A helical minibinder against a pentapeptide repeat protein

The target is a pentapeptide repeat-containing protein, or possibly one domain of it: MEDLIHIQKTFEKIVFIDKRVNNREFEDCIFKNCDFSNSDFSNNTFMDCEFIDCNLSMTQLLGTSLKTVNFTNCKLMGIQFHSCTDFLFGVNFQDCVLDYSSFSNKKMPKTKFNNCSMKEVSFIGTILTQSVFDNCNLEGAIFNDTQLKEVNFLTAYNYKIDPEYNPMKKARFSSQGIPGLLDKYDIKIQ

The starting binder has 66 residues: MSEKRIAKVKRFVKWGIEEIEELRIKIAELEAKGIDTTKDKAKYAEKQRKLAELQARLAELEAKLQ

Predicted structure:
């Protein structure tokens, strides 16, 4: 990773823990089986990139741009996605561990989360219009001032969302998930 | 330099134009309500600069294909 610009490269089995990668551009790159945990990836640009089987837990992304970046089977614990640049921010997640990460104040319409662990994830002030949480564990996830119009929660579970503070027009919930919308009322549902 | 790369950059230019237009509309709505838009206008200017960079990249790529 000495070059500043990387196009159509595959980075495989790289162990790069507690290191810094800054001011780099990655376009149409694939990162496979890499361990970047606790690394500083600030001020980079990722465009049309894929991370597969990677550990990025506690990686810093301050000022990094994520434009159409897909994560498959990745550990993404404690990632502050809210610190990424706003312009053309676009991510999708499949089979990921996102526990304790933050998407606060991000504009993320039509975002896909499939088979993800999302415990204690922050969506404070996030725009998630038409996003999908497919088979996702949302235990302790924070929804406050979150735009949830047309969001699909049909197969999501363990969420607690206050409908009074989170617009959810046409959002889809399973009948089993409805008690999570009533948690604030401290009622007993049997 | 492939036509695939040009197509990908064109897609980002298109999406960037749409994102900037949405923000312009939001700013106009907030101003109509008397809400402070100083931070939103700063974001708008920055996004315009980033879009201009994408447009310049596209023009460079297209010129090299001739």
């Amino acid at each position: 990773m000495e070059d500043l610009i990387h196009i159509q490269k595959t980075f495989e089995k790289i162990v790069f823990i507690d290191k810094r990668v800054n001011n780099r551009e990655f376009e149409d790159c694939i990162f496979k089986n890499c361990d970047f945990s606790n690394s500083d990836f600030s001020n980079n640009t990722f465009m049309d990139c894929e991370f597969i089987d990677c550990n990025l837990s506690m990686t810093q992304l301050l000022g990094t741009s994520l434009k159409t970046v897909n994560f498959t089977n990745c550990k993404l614990m404690g990632i502050q996605f809210h610190s990424c640049t706003d312009f053309l921010f676009g991510v999708n997640f499949q089979d990921c561990v996102l526990d304790y990460s933050s998407f606060s104040n991000k504009k993320m319409p039509k975002t896909k989360f499939n088979n993800c662990s999302m415990k204690e994830v922050s969506f404070i002030g996030t725009i998630l219009t038409q996003s999908v949480f497919d088979n996702c564990n949302l235990e302790g996830a924070i929804f406050n001032d979150t735009q949830l119009k047309e969001v699909n929660f049909l197969t999501a579970y363990n969420y607690k969302i206050d409908p009074e503070y989170n617009p959810m027009k046409k959002a889809r919930f399973s009948s089993q998930g409805i008690p999570g919308l009533l948690d604030k009322y401290d009622i007993k549902i049997q | 330099m492939s036509e695939k790369r040009i197509a990908k950059v064109k897609r980002f230019v298109k999406w960037g134009i749409e994102e900037i237009e949405e923000l312009r509309i939001k700013i106009a709505e907030l101003e109509a309500k008397g809400i402070d838009t100083t931070k939103d206008k700063a974001k708008y200017a920055e996004k315009q600069r980033k879009l201009a960079e994408l447009q310049a990249r596209l023009a460079e790529l297209e010129a090299k294909l001739q």

The site spans several target strands and their neighboring loops. At one end, the target's acidic E25, E27, D28 and D48 meet the binder's R5, K8 and R11 on helix 1 and R57 on helix 2. In the middle, binder F12 rests against the target's M47, D48, K67, T68 and L88. Farther along, both helices surround the target's F87, and binder K43 and E22 form salt bridges with target D86 and K107, respectively.

All structures and binding effects described here are inferred by computation, and none is measured. Each design mutates the best binder so far, called the incumbent, and is compared with it.

When K47V and K50F are introduced into the starting binder, predicted binding is greatly weakened. Both helix 2 lysines originally lie against the target's F87, and the variant has no reliable bound arrangement. Hydrophobic replacements might seem suited to a phenylalanine, but a branched valine and a rigid ring may fit less readily than flexible lysine chains.

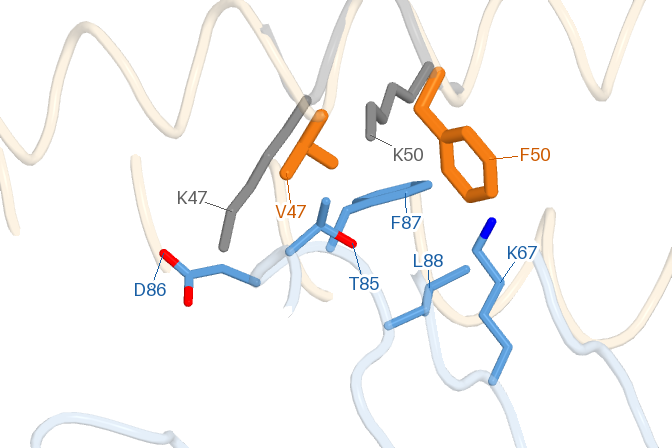
K47V and K50F, laid onto the earlier pose near target D86, F87 and L88, with old side chains gray, new ones orange and target residues blue. These views use one predicted model apiece and draw its polar contacts as dashes; only those that persist from model to model count as bonds in the text.

Two changes are made to the binder, E22Y and R57N, and the predicted outcome is a steep decline. E22 on helix 1 pairs with target K107, and R57 on helix 2 with target E25 and E27. Neutral replacements remove salt bridges at both ends of the site, which plausibly explains why no dependable pose emerges.

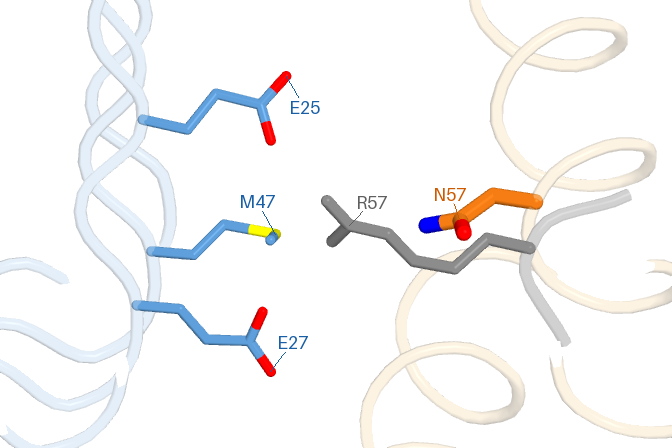
R57N beside target E25, E27 and M47.

For E22Y with K47T, the computed verdict is a loss. Y22 lies against target K107 without the charge pairing, while T47 still touches target F87. Binder W15 picks up contacts with target L88 and F89, but binder E19 and I20 leave F87, and E19 loses its hydrogen bond to the target's L88 backbone. The new packing apparently fails to compensate.

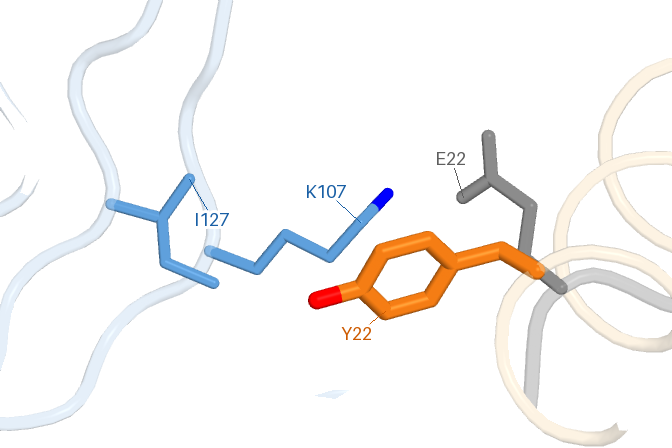
E22Y beside target K107 and I127.

With I25Q and K47H present, the binder's hold is expected to tighten. Position 25, on helix 1, makes no lasting target contact before or after. H47 touches both D86 and F87 of the target, where lysine packed only against F87, and a polar ring could suit this junction of acid and aromatic. Binder K8 also gains a salt bridge to target D48, although binder E19 and I20 slip off F87. Histidine is the likelier contributor, but it is not tested alone. Both mutations enter the incumbent.

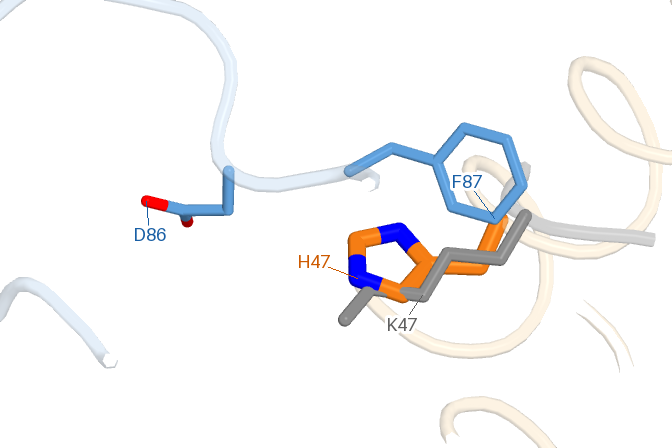
K47H beside target D86 and F87.

The affinity of the K50G, R57K variant probably rises above the incumbent's. Glycine gives up nearly all of the lysine's contact with target F87. K57 bridges both target E25 and E27, whereas arginine in the incumbent reaches only E25. Elsewhere, binder E19 gains a salt bridge to target K107, binder E46 gains a hydrogen bond to the target's D86 backbone, and binder K8 loses its bridge to D48. Removing bulk at position 50 may let the helices settle differently. Both mutations are kept.

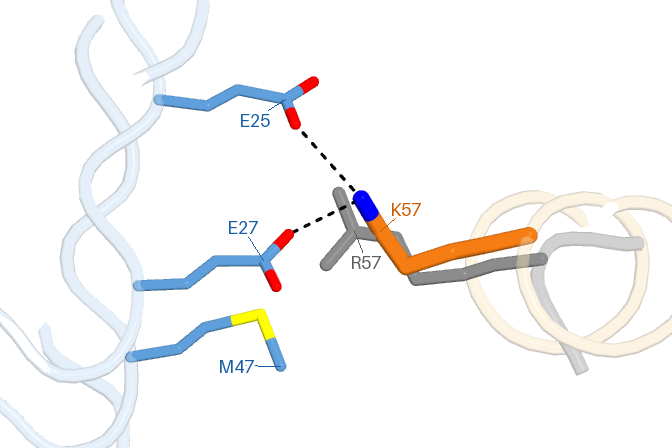
R57K beside target E25, E27 and M47.

When K8E and K57M are introduced, modelled binding weakens. Position 8 exchanges a salt bridge with target D28 for a negative charge close to both D28 and D48. M57 touches target E27 but cannot replace the lysine's two ionic links. Binder K4 now pairs with D28, seemingly too little to offset the removal of two positive charges from an acidic surface.

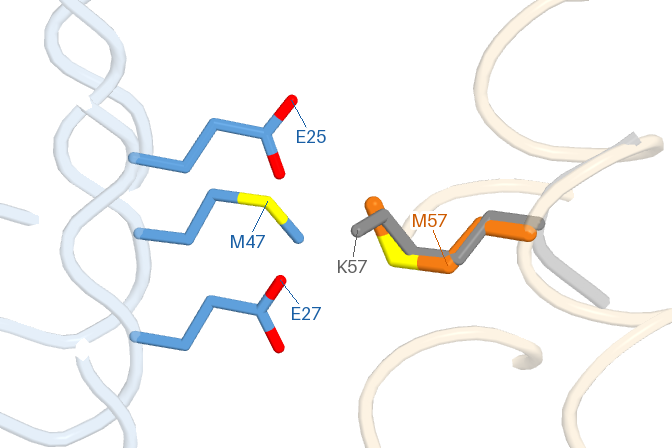
K57M beside target E25, E27 and M47.

The same positions are changed to K8Y and K57S, and the predicted result is a sharp decline. Y8 only grazes target D28 and D48, and the short S57 has no persistent partner. Neither adds a negative charge, so lost attraction appears sufficient to harm this end of the interface.

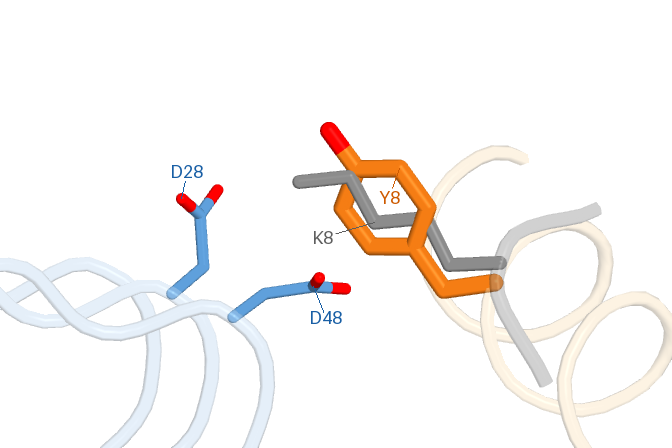
K8Y beside target D28 and D48.

For W15I with E46Y, the prediction is a heavy loss. On helix 1, I15 retains the tryptophan's contact with target L88. On helix 2, Y46 lies against target T85, abandoning the glutamate's contacts with D86, including the backbone hydrogen bond. The bridge from binder E19 to target K107 also disappears. A bulky ring may shift the binder along this loop, though the two mutations cannot be separated.

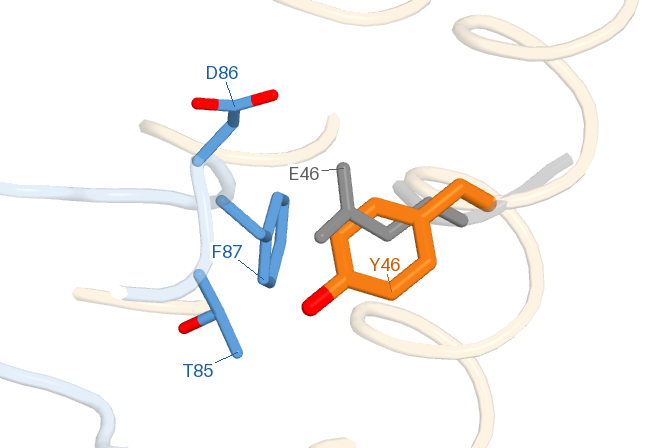
E46Y beside target T85, D86 and F87.

With E19K and G50L in place, the computed hold loosens considerably. Position 19, on helix 1, turns from a salt-bridge partner of target K107 into a like charge beside it. L50 restores packing against target F87 and binder K43 pairs with target D86, while binder E46 loses its hydrogen bond. Repulsion is a plausible cause, and so is crowding, since both designs that put a large hydrophobic residue at 50 fare poorly.

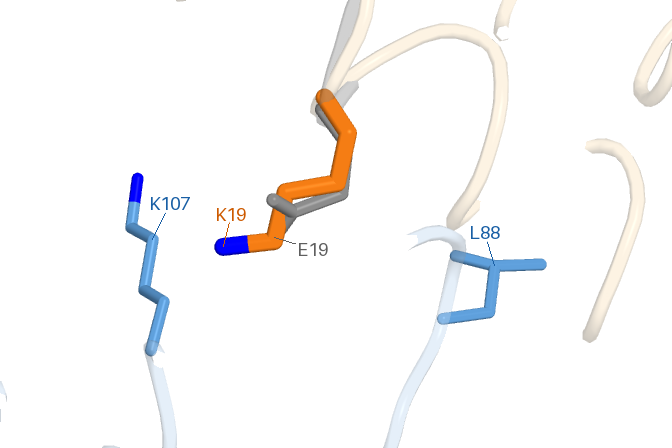
E19K beside target L88 and K107.

The affinity of the W15R, L54R variant probably sinks far below the incumbent's. R15 still touches target L88. On helix 2, however, R54 gives up the leucine's contact with target F87, lying instead against M47 and near the positive K67. Binder K57 loses both salt bridges, and binder E19 moves from target K107 to L88. A charge at this hydrophobic position seems to unsettle the neighboring interactions as well.

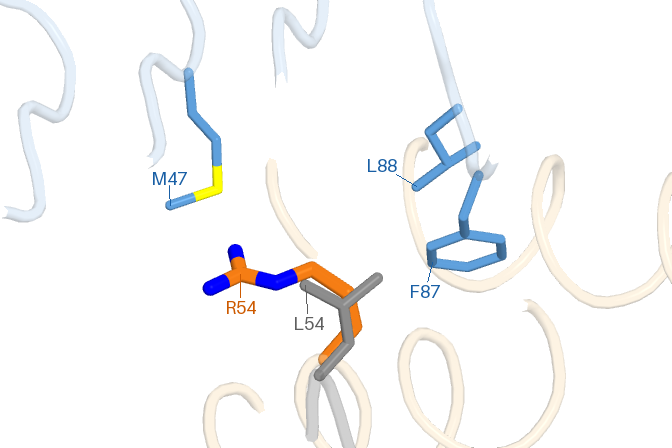
L54R beside target M47, F87 and L88.

When A32S and E46A are introduced, predicted binding is essentially unchanged, and the incumbent stays. Position 32, on helix 1, has no regular target contact with either residue. A46 loses the glutamate's packing and hydrogen bond with target D86, but also removes a negative charge from beside that aspartate. These effects may cancel, or may both be small.

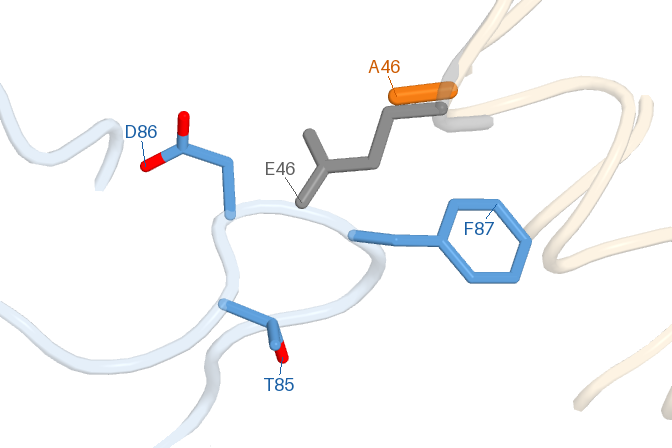
E46A beside target T85, D86 and F87.

The binder is given E22D and E46S, and the modelled outcome is about the same, so neither is kept. D22 preserves the salt bridge to target K107 despite its shorter reach. S46, like alanine, makes no sustained target contact. The glutamate's hydrogen bond therefore looks dispensable, and is unlikely by itself to explain the earlier loss with Y46.

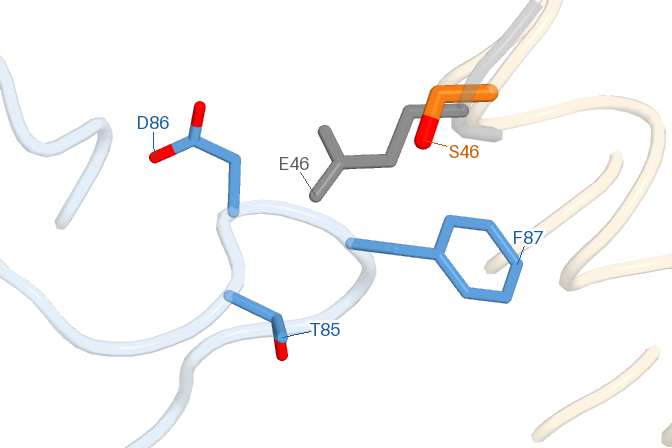
E46S beside target T85, D86 and F87.

For E22K with E46W, the computed verdict is a severe loss. No trustworthy pose remains in which to inspect contacts. Lysine reverses the charge that paired with target K107, and tryptophan puts a large ring where glutamate met target D86. Either could be responsible, as designs with tyrosine at 22 or at 46 also decline.

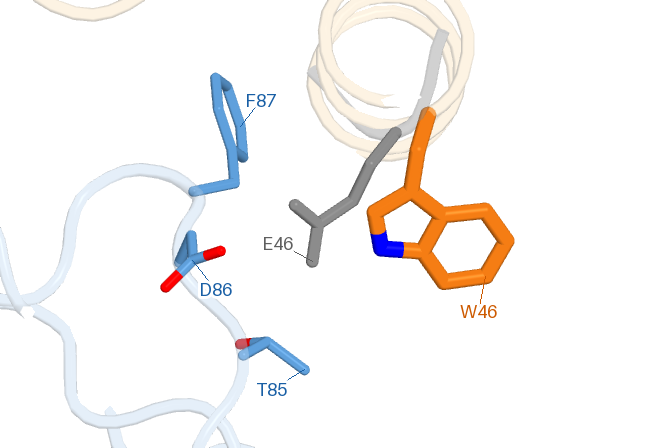
E46W, laid onto the earlier pose beside target T85, D86 and F87.

With K8R and W15N present, the binder's hold is predicted to tighten. Lysine at 8 bridges only target D28, whereas arginine bridges E27 and D28 and lies against D48. Its broad guanidinium group is well suited to clustered carboxylates. N15 keeps little of the tryptophan's contact with target L88, but binder E19 leaves K107 to pack against L88 and hydrogen-bond to its backbone, and binder I20 returns to target F87. The gain could come from either mutation, and both join the incumbent.

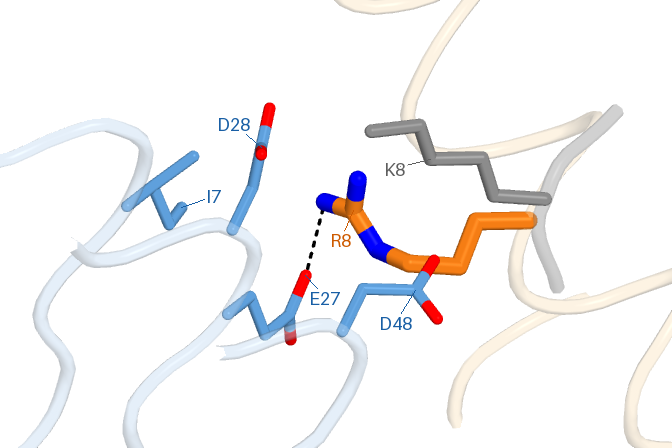
K8R beside target I7, E27, D28 and D48.

The affinity of the F12L, I20V variant probably falls below the incumbent's. Both helix 1 side chains become smaller. L12 keeps target M47 and L88 but loses D48, K67 and T68, and V20 scarcely reaches target F87. The bridges from binder R8 to target E27 and binder R11 to target D48 also go. Despite new contacts near the binder's N-terminus, the smaller residues seem to leave the interface underfilled.

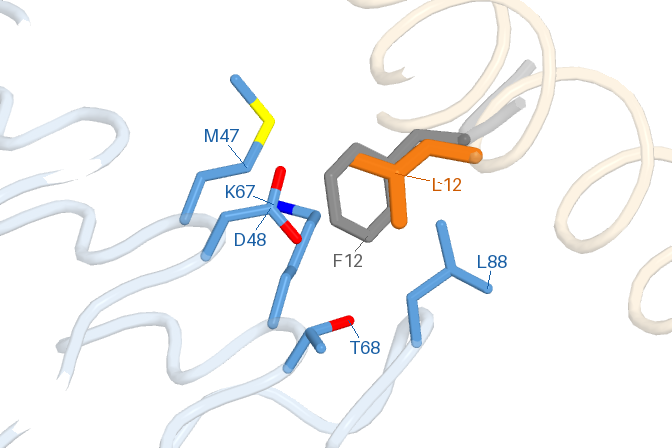
F12L beside target M47, D48, K67, T68 and L88.

When E19R and E46R are introduced, predicted binding weakens. R46 replaces a like-charge encounter with a salt bridge to target D86, which looks favorable in isolation. R19, however, gives up the glutamate's packing and backbone hydrogen bond at target L88 and lies against the positive K107, while binder I20 loses target F87. As with K19, a positive charge here may cost more than is gained elsewhere.

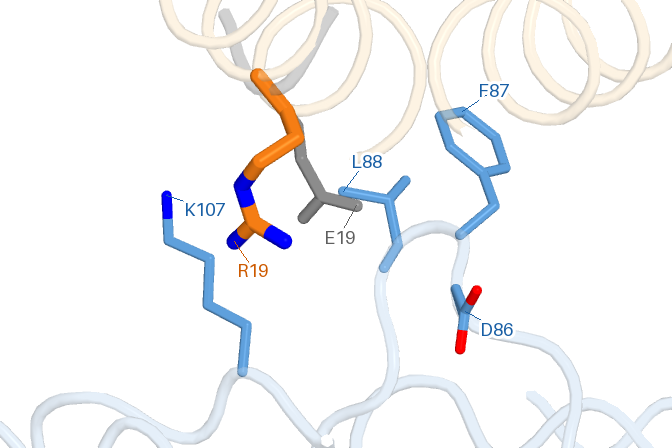
E19R with target D86, F87, L88 and K107.

The best design overall carries K8R, W15N, I25Q, K47H, K50G and R57K. It has a confidently modelled interface and is predicted to bind far better than the starting binder.

Its sequence is: MSEKRIARVKRFVKNGIEEIEELRQKIAELEAKGIDTTKDKAKYAEHQRGLAELQAKLAELEAKLQ

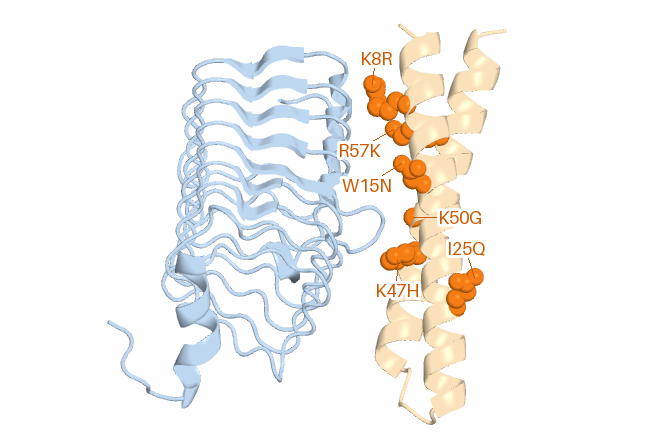
The whole final complex, with the target pale blue, the binder pale orange and side chains that differ from the start as orange spheres.

The predictions favor a binder whose charges complement both ends of the site. The target's E25, E27, D28 and D48 call for positive side chains, supplied by binder K4, R5, R8, R11 and K57, and designs with neutral or acidic residues at 8 or 57 all decline. Near the target's L88 and K107, glutamate at binder position 19 and either acid at 22 are preferred, and positive charges are best avoided.

Between these ends, the predictions favor a large aromatic at binder position 12, with I20, H47 and an uncharged, hydrophobic L54 around the target's F87. More bulk is not always better: the best design has glycine at 50 and asparagine at 15, and position 46 tolerates small residues while designs with aromatic rings there fare badly. Because the mutations come in pairs, these preferences are firmest where several designs agree.